Side-chain swaps in a nanobody against valyl-tRNA synthetase

The target is valyl-tRNA synthetase from Alphaproteobacteria: MEINTVNPRDFQVIQGYGDGGFRISGQRHEGPVLVLPSRTLAWPVFDLAAATAESFSALADERPPIEVLLLGTGARMRTIAPSLRRALRDLYGVTVEVMDSGAACRTYNVLVAELRPVAAALLATGP

The starting nanobody, numbered sequentially like the target, is: EVQLVESGGGVVQPGGSLRLSCAASGFGFIILAMYWYRQAAGIERELIASISRSGRTNYVDSVKGRFTISRDNSENTMYLQMNSLRAEDTGLYYCASLSMDLVERGLANTYWGQGTLVTVSS

All structures and outcomes here are model predictions, and none has been checked by experiment.

The first design swaps in L32V and L98K, and is predicted to bind far worse than the start. Originally, L32 in CDR1 rests against target N109, V110 and A113, while L98 in CDR3 meets target F11 and V13. The variant cannot be placed reliably, so the cause is uncertain, but lysine probably suits that hydrophobic patch poorly.

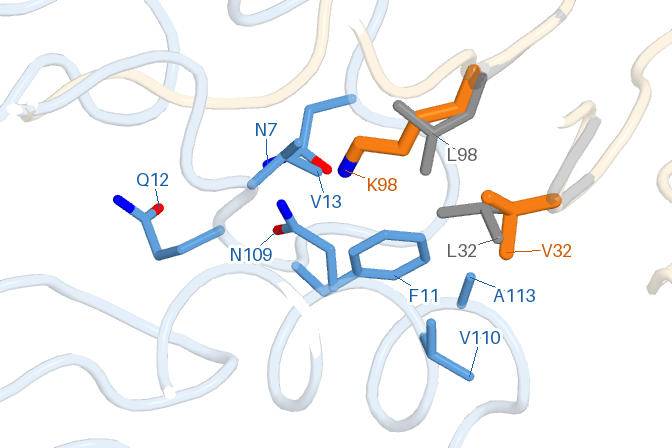
L32V and L98K overlaid on the earlier pose near target F11, V13, V110 and A113, with old side chains gray, new ones orange and target residues blue. The close-ups each come from a single predicted structure, whose polar contacts are dashed; the text follows the consensus of the predictions, so the two can differ.

Combining L32H, S52R and L107Y, again on the starting nanobody, underperforms badly in silico. The swaps alter the leucine on the target helix, a serine that hydrogen bonds to target E114, and a leucine lying on target Q15 and G16. All three replacements are bulkier, so crowding is plausible, but there is no dependable pose to check.

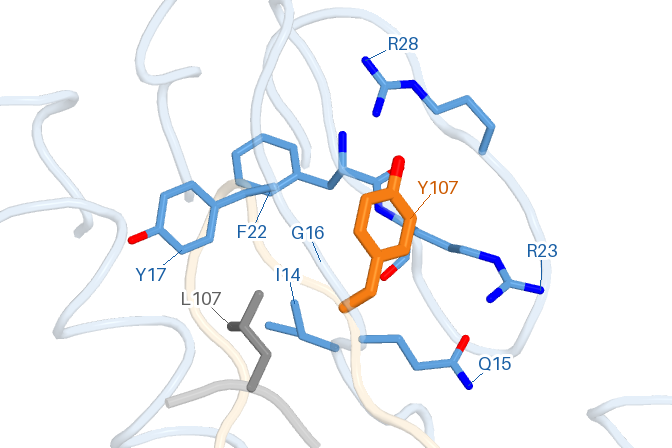
L107Y overlaid on the earlier pose, beside target I14 to Y17.

Y35D is about level with the start by the score. The CDR1 tyrosine leans on target P8, whereas aspartate forms a salt bridge with target R9. The nanobody shifts and its S50 takes over at P8, which looks like an even trade. The start remains the best design so far.

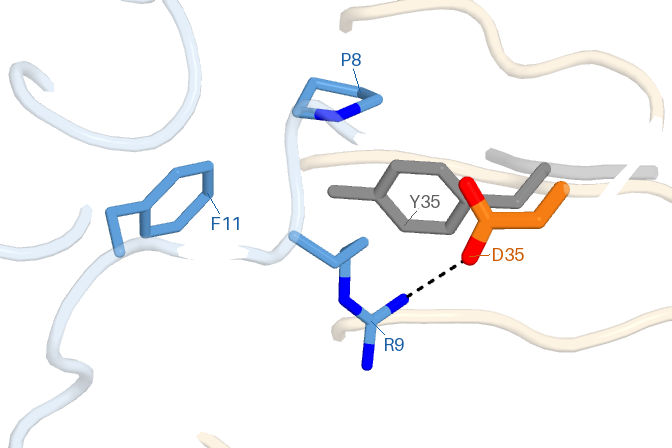
Y35D with target P8, R9 and F11.

With A33I, the nanobody is expected to be a stronger binder. This CDR1 alanine has no consistent contact, while isoleucine reaches target F11 and A113. Filling that hydrophobic space apparently outweighs the packing lost by binder S52, M100 and A108. A33I is carried forward.

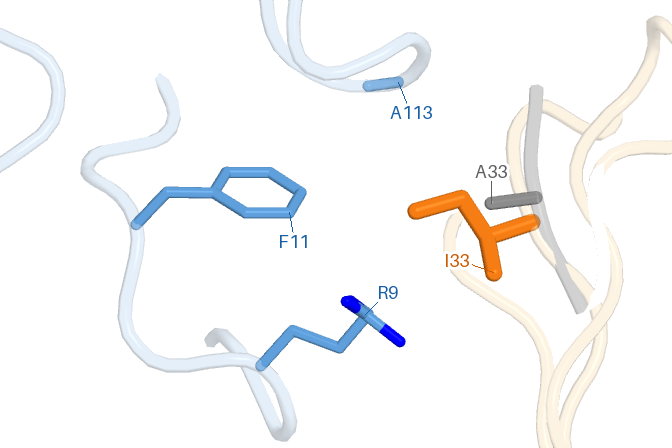
A33I with target R9, F11 and A113.

Adding M100Q and G106S in CDR3 is computed to be favorable, and both are kept. Methionine only rests against target R106; glutamine does that too, and hydrogen bonds to its backbone and to target N109. Binder position 106 only grazes the target either way. The pose moves, bringing the backbone of binder L102, V103 and E104 into hydrogen bonds with target R106, although binder Y35 and L98 lose some packing. The new amide is a tempting explanation, but serine may also reshape the loop.

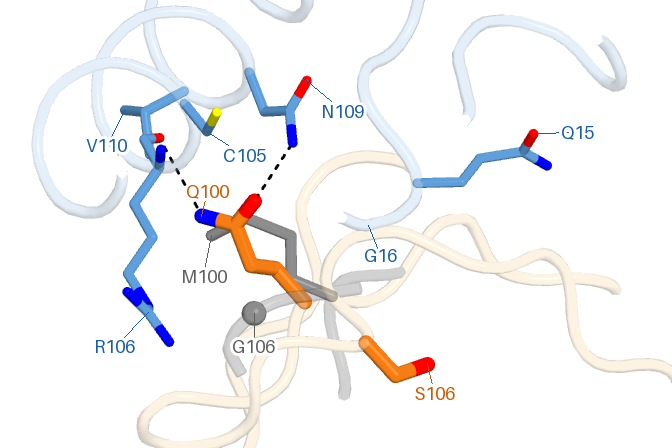
M100Q and G106S with target Q15, G16, R106 and N109.

A design with S54H, Q100Y and R105M is far inferior by the score to the best design so far. It replaces the hydroxyl that bonds to target E114, the amide that bonds to target R106 and N109, and the arginine lying against target Y17. No trustworthy pose emerges. Putting rings in place of smaller hydrogen-bonding groups may be the problem, though the swaps cannot be separated.

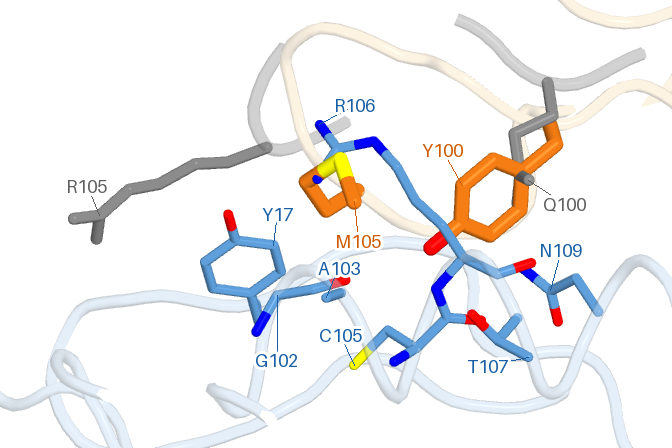
Q100Y and R105M overlaid on the earlier pose, near target Y17, R106 and N109.

L32I, S54E and S106R together are predicted to bind much worse. Binder I32 still touches target N109 but lets go of V110 and A113. Binder E54 retains the backbone bond to target E114 while putting two negative charges close together, which probably repel. The new arginine only brushes target Q15, and binder residues 102 to 104 lose their bonds to target R106.

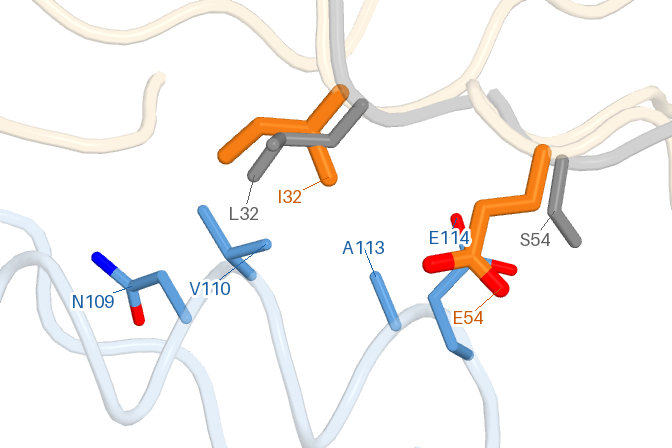
L32I and S54E with target N109, V110, A113 and E114.

The CDR3 swaps S99A, R105H and N109D outperform the best design so far in silico, and all three are carried forward. Binder position 99 has no steady contact before or after. Histidine, like the arginine it replaces, lies against target Y17 and bonds to its backbone. Binder D109 gains a hydrogen bond to target Q15, where asparagine had no lasting partner. As the pose adjusts, binder R56 bonds to the backbone of target E114, binder L47 moves from target P8 to R9, and binder I33 leaves target F11. The gain could come from the new bonds or the overall repositioning.

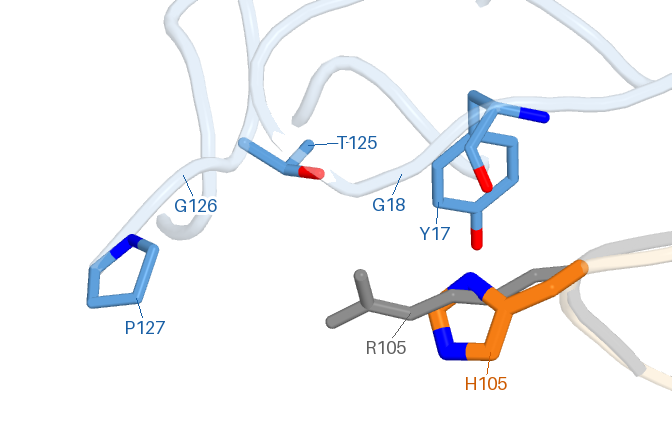
R105H with target Y17 and G18.

L107Y on its own is computed to be unfavorable. By now binder L107 nestles between target I14 to Y17 and the helix residues C105 and R106, pairing its backbone with target Q15. Tyrosine retains only target G16, the backbone pairing passes to binder A108, and binder H105 stops packing against target Y17. The ring seems too large for this groove.

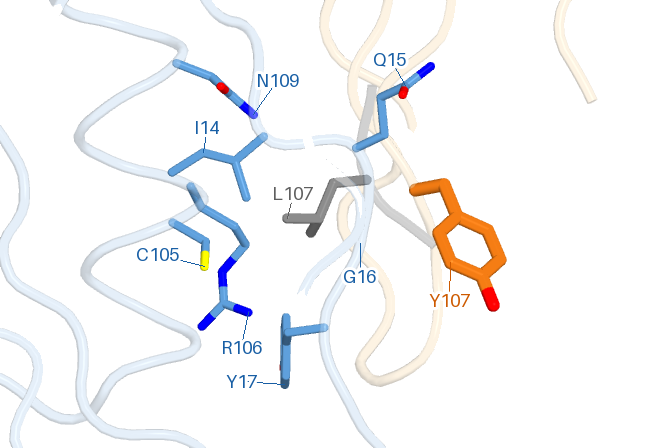
L107Y with target I14 to Y17, C105 and R106.

Q100E is expected to give a much weaker binder. Glutamate gains a salt bridge with target R106 but loses the hydrogen bonds to that residue's backbone and to target N109. Binder R56 also parts from target E2 and L115. Glutamine can donate hydrogen bonds and a charged glutamate cannot, which likely matters more here than pairing opposite charges.

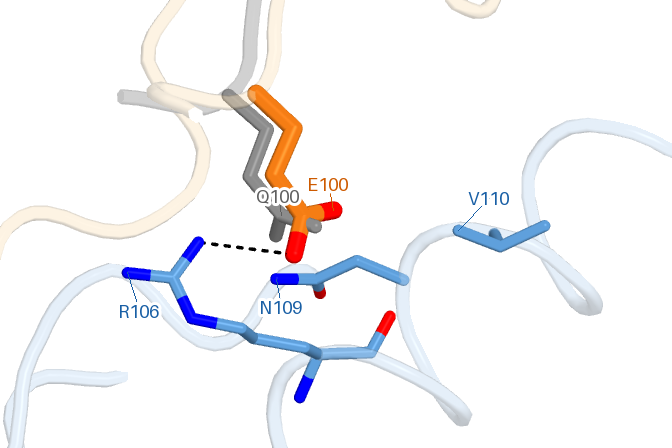
Q100E with target R106, N109 and V110.

Pairing L107H with A108L underperforms in silico. Histidine gives up the leucine's groove and hardly reaches target Q15. In a shifted pose, binder L108 settles against target V13, Q15 and N109 and takes over the backbone pairing. That apparently fails to make up for the vacated groove and the lost salt bridge between binder R56 and target E2.

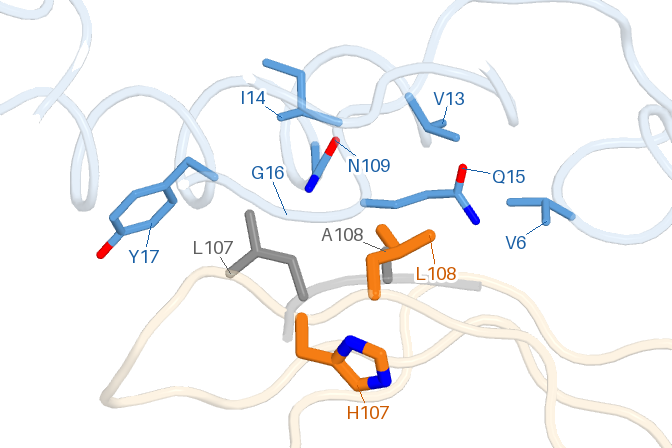
L107H and A108L with target V13 to Y17 and N109.

N58R with L107G is predicted to bind about as well as the best design so far, and is not kept. Binder position 58 trades packing against target P8 for a salt bridge with target D10. Glycine loses the leucine's packing but preserves the backbone bond to target Q15. The nanobody shifts, and its H105 and A108 add backbone bonds to target Y17 and I14, respectively. These gains may offset the missing side chain.

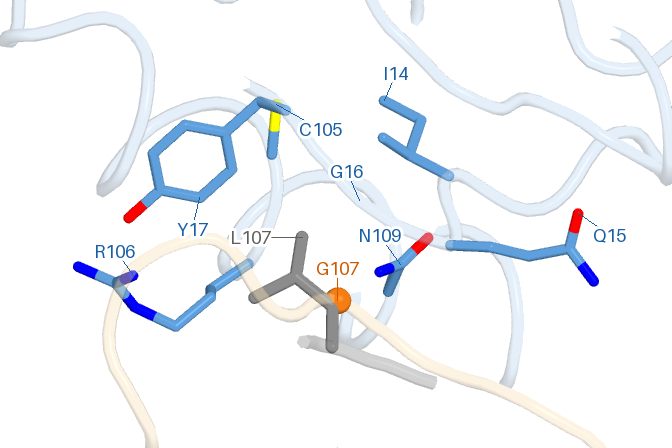
L107G with target I14 to Y17, C105 and R106.

By the score, a design carrying Y35L, S50T and S52M is inferior. Binder L35 gains packing against target P8, and T50 and M52 both reach target V6 as the pose moves. Methionine still touches target E114 but lacks serine's hydrogen bond, and binder R56 loses target E2 and L115. The added packing seems a poor exchange.

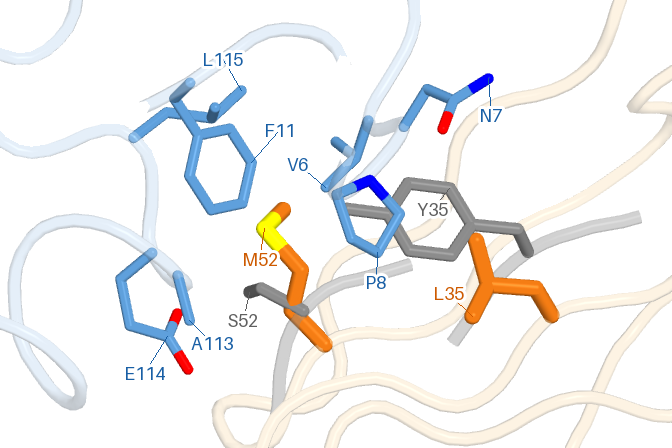
S52M and Y35L with target V6, P8 and E114.

S54A alone is predicted to bind worse. The backbone bond to target E114 survives, but the side-chain bond disappears, as does the salt bridge from binder R56 to target E2. Since the swap removes only a hydroxyl, that group probably helps hold CDR2 in place.

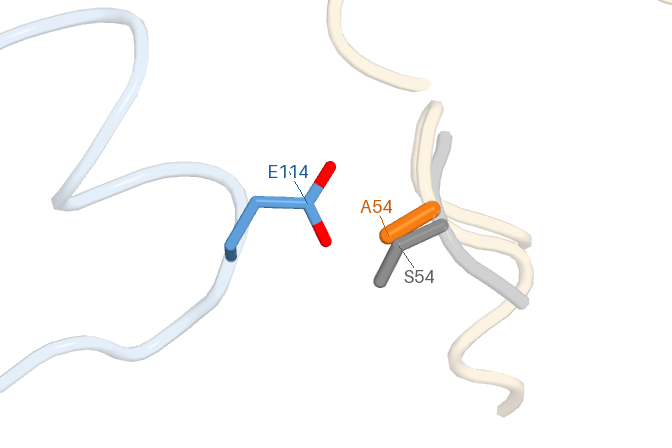
S54A with target E114.

The combination of Y35L, R56Y and L107Y is computed to be unfavorable. Binder L35 again meets target P8, and Y56 stays against target L115, but without arginine's salt bridge to target E2 or its bond to the E114 backbone. In the shifted pose, binder Y107 scarcely touches target Q15. L107Y is unfavorable by itself, so the cost of the other swaps is unclear.

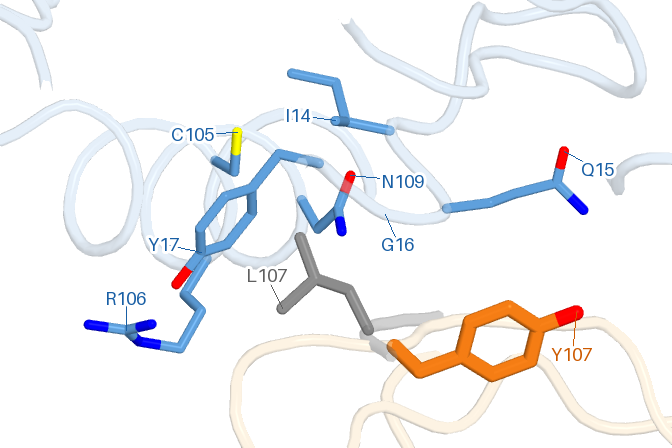
L107Y with target I14 to Y17, R106 and N109.

The best design overall carries A33I, S99A, M100Q, R105H, G106S and N109D. It has a confidently modelled interface and is predicted to bind far better than the start: EVQLVESGGGVVQPGGSLRLSCAASGFGFIILIMYWYRQAAGIERELIASISRSGRTNYVDSVKGRFTISRDNSENTMYLQMNSLRAEDTGLYYCASLAQDLVEHSLADTYWGQGTLVTVSS

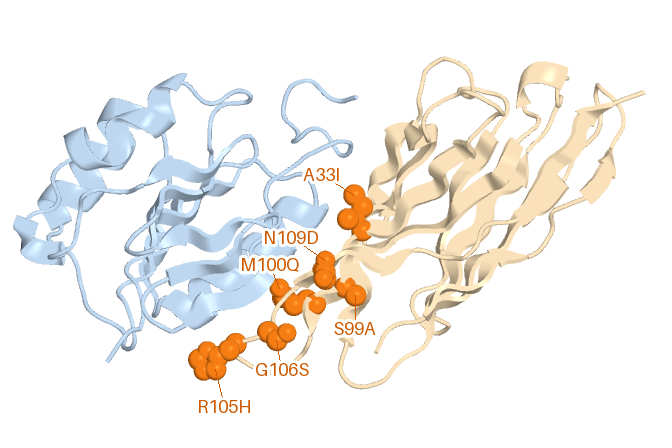
The whole final complex, with the target pale blue, the binder pale orange and side chains that differ from the start as orange spheres.

For this target, the predictions favor aliphatic side chains at binder positions 32 and 33, against target V110, A113 and L115, and leucine at 98, against target F11 and V13. Around target E114 they favor small hydroxyls at binder 52 and 54, with binder R56 also reaching target E2. In CDR3 they favor a neutral amide at 100, a residue at 105 that lies against target Y17 and bonds to its backbone, and leucine in the groove at 107. Target Q15 pairs with that leucine's backbone and also bonds to binder D109.

The predictions argue against a negative charge at binder 100 and probably at 54, against removing the CDR2 hydroxyls, and against rings at 107, although glycine there is tolerated alongside N58R. A new salt bridge is no guarantee of a predicted gain, especially when it costs existing hydrogen bonds.